# Minibinder variants against a DUF427 domain-containing protein

The target was a DUF427 domain-containing protein.

Target sequence: MSDTTAERTHSVTTEPAVHRVRVLAGDQVLADSTRAVVLHETNHADRYYLPREDVNWDLLQETSSASHCPVKGDADDYWSLKSDPDTDVAWSYPTPFDYLQSIAGHVAFYSERVQVDAAELLPR

Starting binder sequence: MSREEEFERLLEEALREDPELREFLEKNPGKKEVLREVIARMREAYEKGGFEFNVKDPEYGEILVKASKKERKLFYRLVDFFYERIFLQ

The two are predicted to dock like this:
Amino acid sequence: MSDTTAERTHSVTTEPAVHRVRVLAGDQVLADSTRAVVLHETNHADRYYLPREDVNWDLLQETSSASHCPVKGDADDYWSLKSDPDTDVAWSYPTPFDYLQSIAGHVAFYSERVQVDAAELLPR
Amino acid sequence: MSREEEFERLLEEALREDPELREFLEKNPGKKEVLREVIARMREAYEKGGFEFNVKDPEYGEILVKASKKERKLFYRLVDFFYERIFLQ
Repeated sequence: MSDTTAERTHSVTTEPAVHRVRVLAGDQVLADSTRAVVLHETNHADRYYLPREDVNWDLLQETSSASHCPVKGDADDYWSLKSDPDTDVAWSYPTPFDYLQSIAGHVAFYSERVQVDAAELLPR
Repeated sequence: MSREEEFERLLEEALREDPELREFLEKNPGKKEVLREVIARMREAYEKGGFEFNVKDPEYGEILVKASKKERKLFYRLVDFFYERIFLQ
């Protein structure tokens, strides 16, 4: 029986997403990829990280936001919609820790702020 | 050892090992107290199975957002030092 508090530690894993992932703002497609990586994190909804070449950069602008996770690294790149510049909708870890190189330079989107259409069979 | 004594001990250890962090805190005297609050929240989050530090937190994110990119990374090195010593030993 595994019942210690150490077994509820912070866990981050990744795997290739098995389905096409599209990201939409209203009727505009922000990103569309068959090469997304899904990130699973303890007590968090799954996040889809898409290659930068699958993102429609004409609709996005950089912001000065940043964050840090002691187990993922620095999220130094953030973007908002050009149509709503004060609200970040996307982020990236350009130099994540070594075990997370699968998401390096990929772009994730806040599913609470834009529509992320991924396979409904993937758990969150 | 009390949580406050542990914080001061670990901080002194970090500053002894990295003079750049010492200069950073001397130039940014309010950031020691921000660090103390971040570490407290980190301990609470760790007990619940996860930790995410977000510089957009309303309480102290404004201070971090106003800092230069280099200053933010120095602050992150302090946070990681504590994370490692407290949780990853």

All structures and outcomes below were computed by a predictive model, and none was confirmed by experiment.

## Trial 1: Val55Phe

The predicted outcome of Val55Phe for engagement of the target was essentially no change. In the starting design, this binder loop valine rested against target Ala66 and Ser67. The phenylalanine variant could not be placed reliably, so how the larger ring would sit remained unknown. The starting design stayed the current lead.

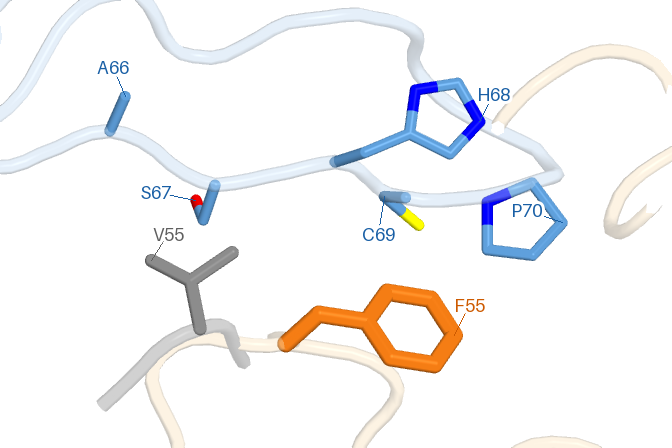
Val55Phe, with the old side chain in gray, the new one in orange, and target residues Ala66 to Pro70 in blue. Here and below, any dashes link polar atoms that lie close in one sampled model; the discussion ignores those that don't recur across predictions.

## Trial 2: Glu52Thr

With Glu52Thr, affinity for the target was predicted to increase. The binder's loop glutamate had hydrogen-bonded to target His44, whereas threonine lay against target His10 and Cys69. Next door, binder Phe51 traded its contact with target Pro70 for one with His10. A short, uncharged side chain may have let the loop settle more comfortably, outweighing the lost bond. This variant became the current lead.

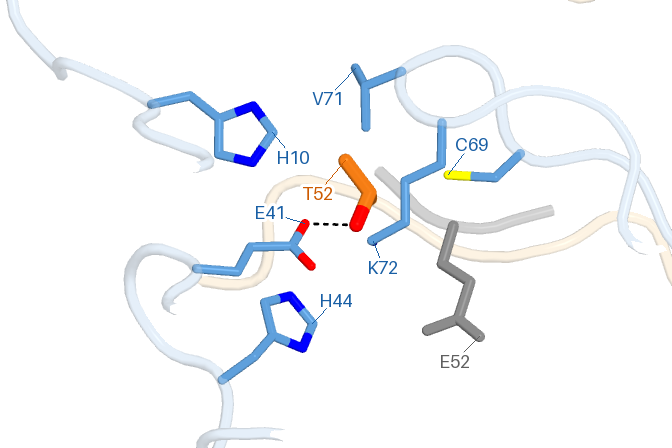
Glu52Thr, shown with target His10, Glu41, His44 and Cys69.

## Trial 3: Phe51His + Thr52Trp

Our model suggested that Phe51His + Thr52Trp hindered recognition of the target. In the binder loop, Phe51 had touched target Thr9, His10 and Thr42, and Thr52 had met target His10 and Cys69. The variant gave no dependable bound structure. Either the more polar ring at 51 or the added bulk at 52 could have been responsible, and neither edit was kept.

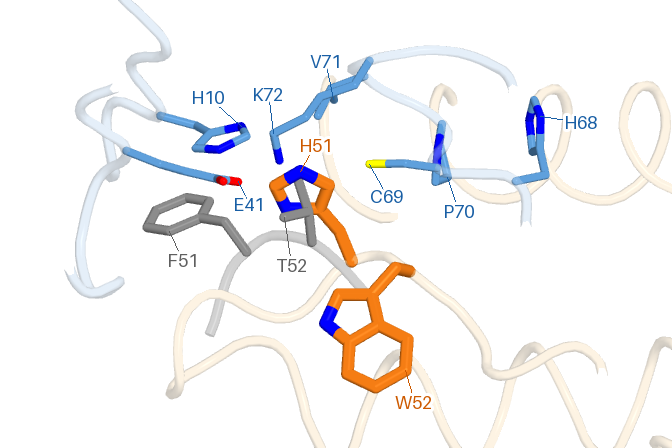
Phe51His + Thr52Trp laid onto the earlier design's pose, with target His10, Glu41 and His68 to Lys72.

## Trial 4: Tyr46Leu + Asp80Ala + Ile86Asn

Per the model, binding after Tyr46Leu + Asp80Ala + Ile86Asn moved sharply downward relative to the current lead. Of these helical binder residues, Asp80 had been the most engaged, hydrogen-bonding to target His68 and touching Pro70. Tyr46 had only grazed target Arg8, and Ile86 had no consistent partner.

Alanine cannot make the aspartate's side-chain hydrogen bond, which offered a plausible explanation. However, the variant's placement was uncertain and the edits were not separated. All were dropped.

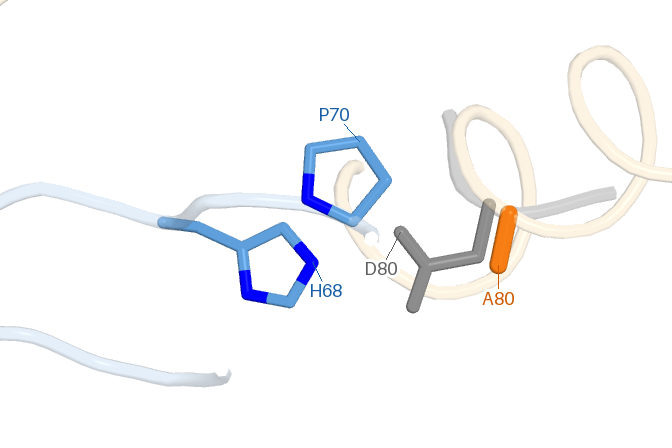
Asp80Ala laid onto the earlier design's pose, with target His68 and Pro70.

## Trial 5: Gly49Asp

Once Gly49Asp was in place, the binder was predicted to hold the target about as before. The backbone of this loop glycine had hydrogen-bonded to target Asn43, which the aspartate merely brushed. That bond therefore seemed dispensable in this setting. The current lead kept its glycine.

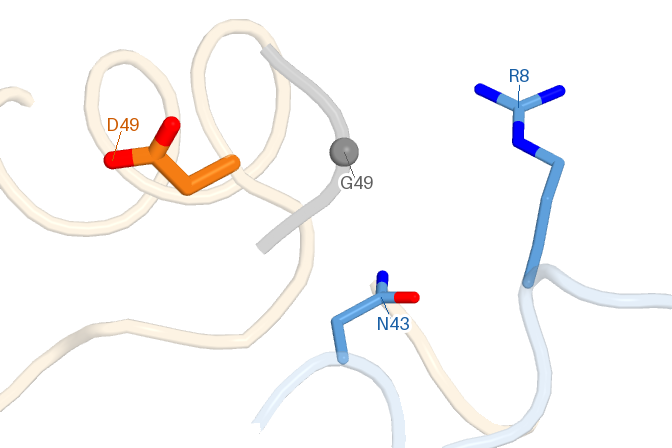
Gly49Asp, shown with target Arg8 and Asn43.

## Trial 6: Phe87Ser

The computed outcome of Phe87Ser for target engagement was no appreciable change. Neither residue at this site in the binder's fifth helix made lasting contact with the target, consistent with its tolerating a small polar side chain in place of a ring. The binder did shift, moving its Phe51 from target His10 to Pro70. The edit was not carried forward.

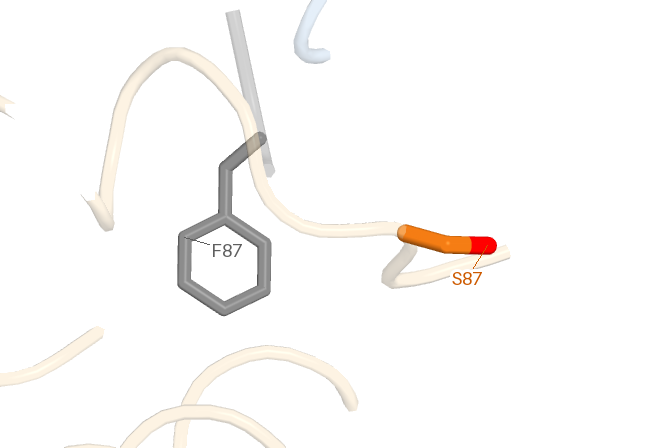
Phe87Ser, with the old binder laid onto the new pose and no target residue near enough to draw.

## Trial 7: Lys73Tyr + Asp80Leu

With Lys73Tyr + Asp80Leu, affinity was expected to decrease greatly. From the binder's fifth helix, Lys73 had formed a salt bridge with target Asp74, while Asp80 had hydrogen-bonded to target His68 and leaned on Pro70.

The model found no trustworthy arrangement for the variant. Tyrosine lacks the positive charge and leucine the hydrogen-bonding group, so losing either polar pairing could have mattered. Both edits were discarded.

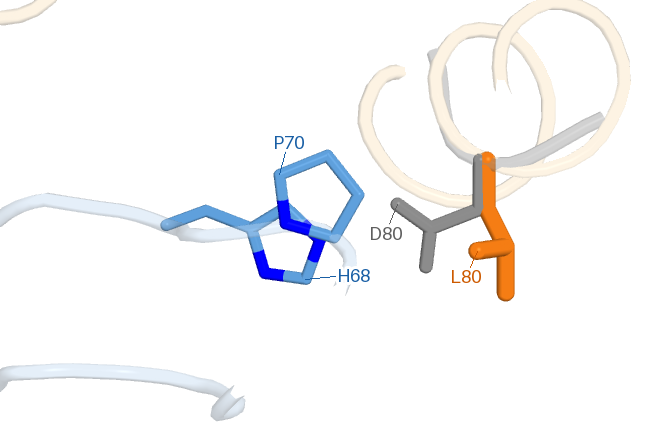
Asp80Leu laid onto the earlier design's pose, with target His68 and Pro70.

## Trial 8: Thr52Tyr

Our model suggested that Thr52Tyr had little effect on recognition of the target. The binder's loop threonine had sat against target His10 and Cys69, and tyrosine reached target His44 instead. One set of contacts may have compensated for the other, implying that bulk alone was tolerable at 52. Threonine stayed in the current lead.

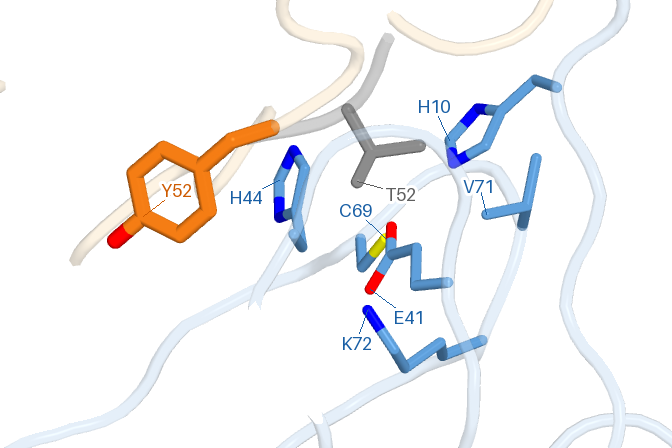
Thr52Tyr, shown with target His10, Glu41, His44 and Cys69.

## Trial 9: Lys31Phe + Ala45Lys + Thr52Glu

Per the model, binding after Lys31Phe + Ala45Lys + Thr52Glu moved far above that of the current lead. Positions 31 and 45, in the binder's third helix, had no persistent target contact before or after. The restored Glu52 retained the contact with target Cys69 but not His10. Elsewhere, binder Tyr46 gained a hydrogen bond to the backbone of target Thr9 and another, through its own backbone, to target Asn43. Binder Phe51 also met target Glu41.

The helix edits may have acted indirectly by adjusting how that helix sat, but no single edit could be credited. All three were carried forward.

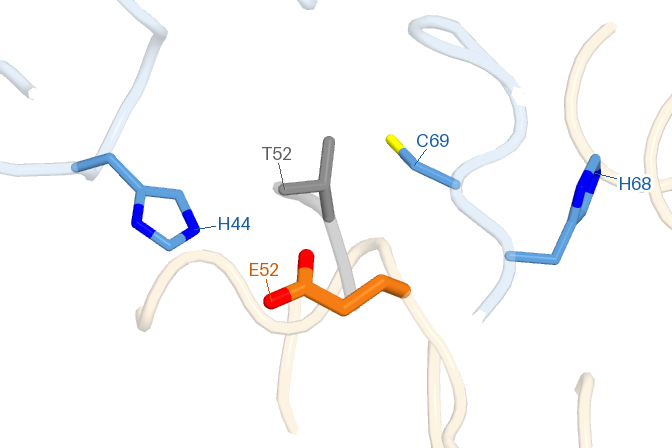
Thr52Glu, with the old binder laid onto the new pose, beside target His44, His68 and Cys69.

## Trial 10: Val79Phe

Once Val79Phe was introduced, the binder was predicted to hold the target more loosely. Valine, in the binder's fifth helix, had scarcely reached target Pro70, and phenylalanine made fuller contact. However, binder Met42 lost its own contact with that proline, and binder Tyr46 lost its hydrogen bonds to target Thr9 and Asn43. The ring may have crowded the third helix away, costing more than it gained. Valine was retained.

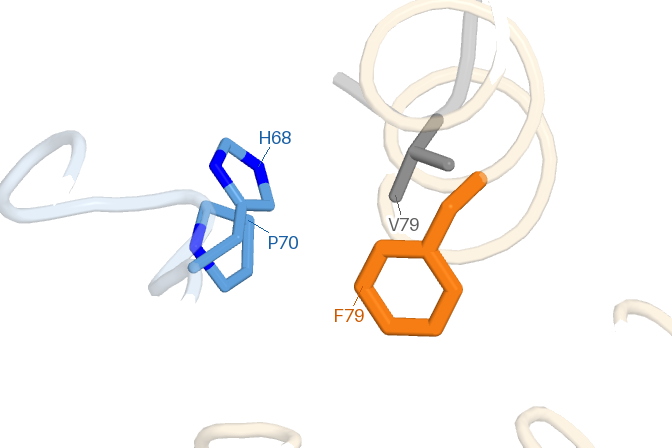
Val79Phe, shown with target His68 and Pro70.

## Trial 11: Tyr46Lys + Phe51Val + Val55Met

The predicted outcome of Tyr46Lys + Phe51Val + Val55Met for engagement was a large loss. In the binder's third helix, Lys46 touched target Thr4 and lacked the tyrosine's bonds to Thr9 and Asn43. In the loop, Val51 kept target His10 but exchanged Glu41, Thr42 and His44 for Pro70. Binder Met55 lay against target Ala66 and Ser67 without the backbone pairing that valine had made with Ala66.

Binder Tyr83 gained contact with target Val71, while both it and binder Leu88 parted from target His10. The missing hydrogen bonds probably contributed, though the edits' shares were unclear. None was kept.

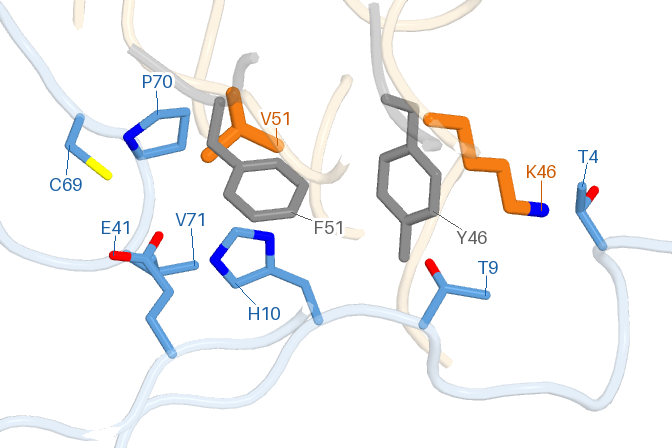
Tyr46Lys + Phe51Val, shown with target Thr4, Thr9, His10, Glu41 and Pro70.

## Trial 12: Phe51Leu

With Phe51Leu, affinity for the target was expected to rise. The binder's loop phenylalanine had contacted target His10, Glu41, Thr42 and His44. Leucine held on to His10 and otherwise faced target Pro70 and Val71, a nonpolar patch that plausibly suited its branched hydrocarbon side chain.

Binder Tyr83 also reached target Val71, and the backbone bond to target Asn43 passed from binder Tyr46 to Glu47. Tyr46 additionally lost its bond to target Thr9, and binder Lys56 its packing against target Ser64. The variant became the current lead.

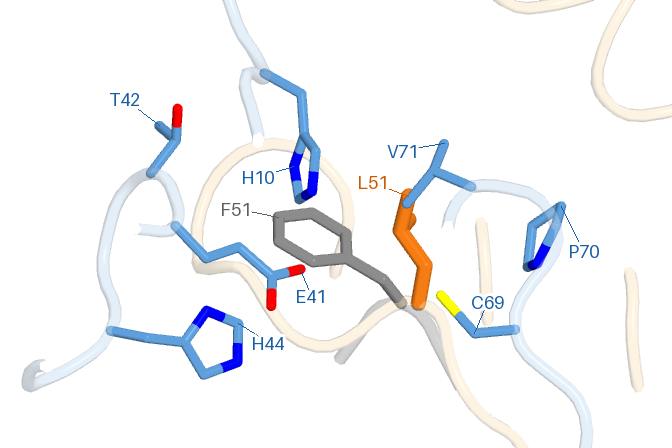
Phe51Leu, shown with target His10, Glu41, Thr42, His44, Pro70 and Val71.

## Trial 13: Phe53Tyr

Our model suggested that Phe53Tyr severely hindered recognition of the target. Both residues at this binder loop position rested on target His68 and shared a backbone-to-backbone hydrogen bond with it, so the contacts did not explain the result. The added hydroxyl might have been costly to shield from water without a bonding partner. Phenylalanine stayed.

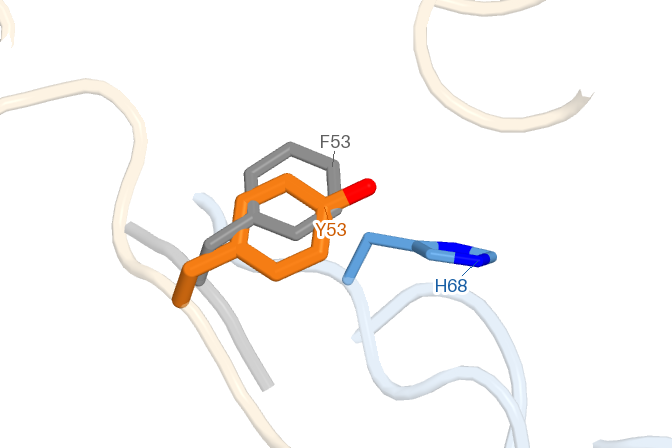
Phe53Tyr, shown with target His68.

## Trial 14: Leu51Phe + Phe53Ala

Per the model, binding after Leu51Phe + Phe53Ala fell far below that of the current lead. In the binder loop, Phe51 touched target Pro70 but lacked the leucine's contacts with His10 and Val71. Ala53 preserved the backbone bond to target His68 but no longer packed against it. Binder Met42 left target Pro70, while binder Glu52 and Lys56 picked up target Ser67 and Ser64, respectively.

Phenylalanine at 51 had already ranked below leucine, and removing the ring at 53 probably added to the cost. Both edits were dropped.

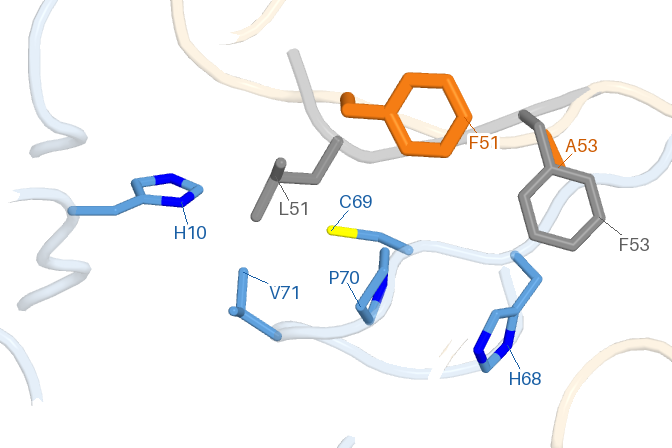
Leu51Phe + Phe53Ala, shown with target His10 and His68 to Val71.

## Trial 15: Glu52Thr + Ile86Leu

Once Glu52Thr + Ile86Leu was introduced, the binder was predicted to hold the target more tightly. Its loop glutamate had touched target Cys69 but also lain near the similarly charged target Glu41. Threonine only skimmed target Ser67, His68, Cys69, Lys72 and Tyr93. Position 86, in the binder's fifth helix, had no stable contact either way, and binder Tyr46 gained a hydrogen bond to the backbone of target Arg8.

Relief of charge repulsion was a reasonable explanation, and Glu52Thr alone had helped in trial 2, although a contribution from Ile86Leu could not be excluded. Both edits entered the current lead.

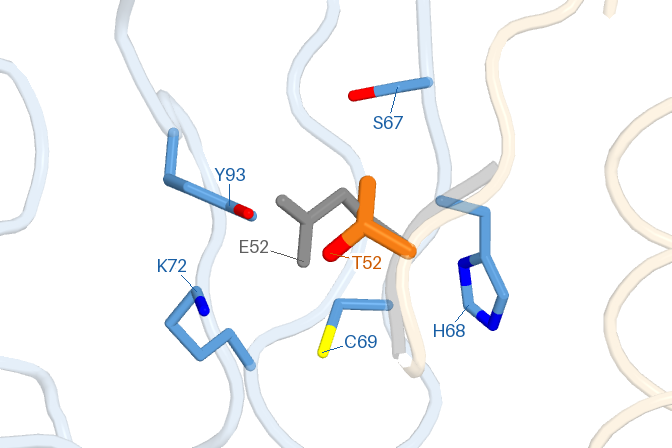
Glu52Thr, shown with target Ser67, His68, Cys69, Lys72 and Tyr93.

## Trial 16: Lys56Tyr

The modelled outcome of Lys56Tyr for target engagement was a steep loss. The binder's loop lysine had hydrogen-bonded to target Ser64 and lain along Ser64 and Ser65. Tyrosine touched both serines and bonded to the Ser64 backbone, but binder Leu51 came away from target Pro70 and Val71. Replacing a flexible, charged side chain with a rigid ring may have disturbed packing further along the loop. Lysine was retained.

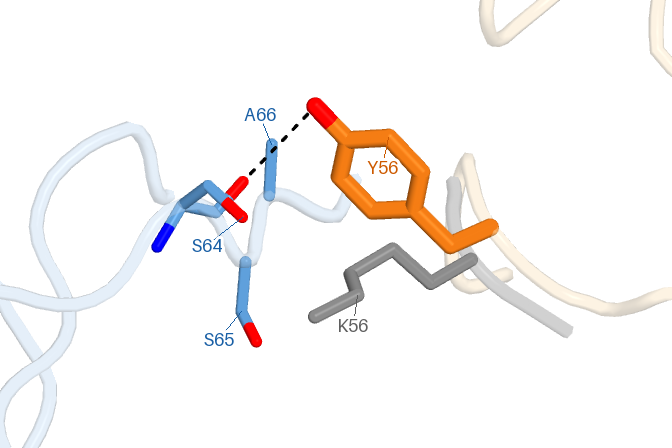
Lys56Tyr, shown with target Ser64, Ser65 and Ala66.

## Trial 17: Phe53Tyr + Gln89Met

With Phe53Tyr + Gln89Met, affinity was predicted to decrease. Binder Tyr53 again preserved the backbone bond and packing with target His68, and the binder's terminal residue 89 had no regular partner in either form. Binder Tyr46 switched its hydrogen bond from the backbone of target Arg8 to Thr9. These contacts explained little, but trial 13 made the tyrosine at 53 the likelier cause. Neither edit was kept.

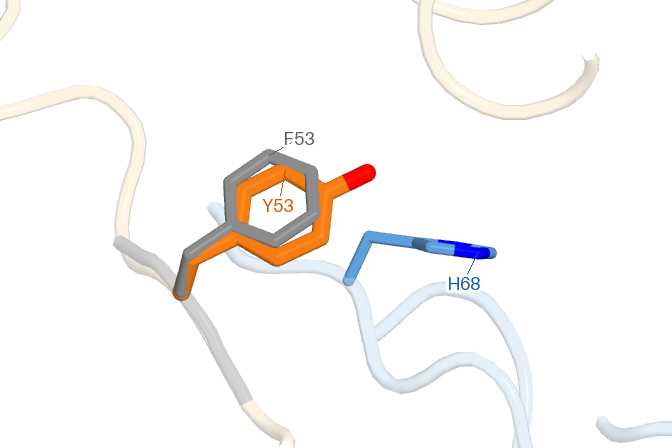
Phe53Tyr, shown beside target His68.

## The best design

The variant from trial 15 ranked best overall, with far better predicted binding than the start and a confidently modelled interface. It differed from the start by Lys31Phe + Ala45Lys + Phe51Leu + Glu52Thr + Ile86Leu.

Final binder sequence: MSREEEFERLLEEALREDPELREFLEKNPGFKEVLREVIARMREKYEKGGLTFNVKDPEYGEILVKASKKERKLFYRLVDFFYERLFLQ

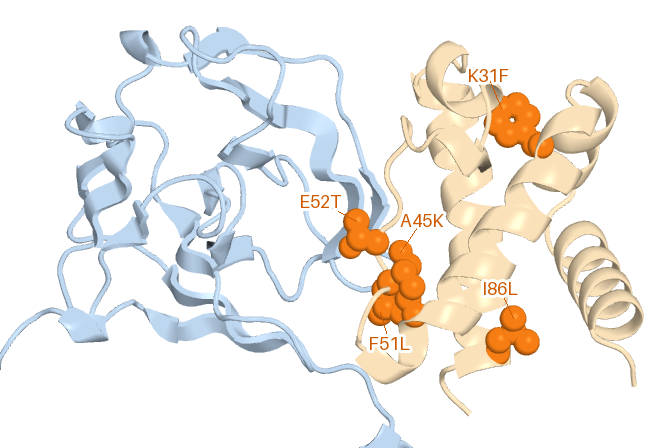
The whole final complex, with the target in pale blue, the binder in pale orange, and side chains that differ from the start as orange spheres.

## What the predictions favored

The predictions favored a binder loop running along target Ser64 to Val71, with the backbones of binder Phe53 and Val55 paired to target His68 and Ala66. Within that loop, they preferred leucine at 51 against target His10, Pro70 and Val71, phenylalanine at 53 against target His68, and lysine at 56 beside target Ser64 and Ser65. An uncharged residue such as threonine appeared to suit position 52, where glutamate could approach target Glu41.

The binder's helices completed the modelled interface. Lys73 paired with target Asp74 and Asp80 bonded to target His68, although both were only ever changed alongside other positions. Binder Tyr46 and Glu47 supplied hydrogen bonds to target Arg8 and Asn43. The unedited binder residues Met42 and Tyr83 covered target Pro70, and binder Tyr76 lay against target His68 and Asp74.

The predictions argued against tyrosine at binder position 53 or 56 and phenylalanine at 79. They also disfavored combinations that removed the ring at 53 or put a nonpolar residue at 80.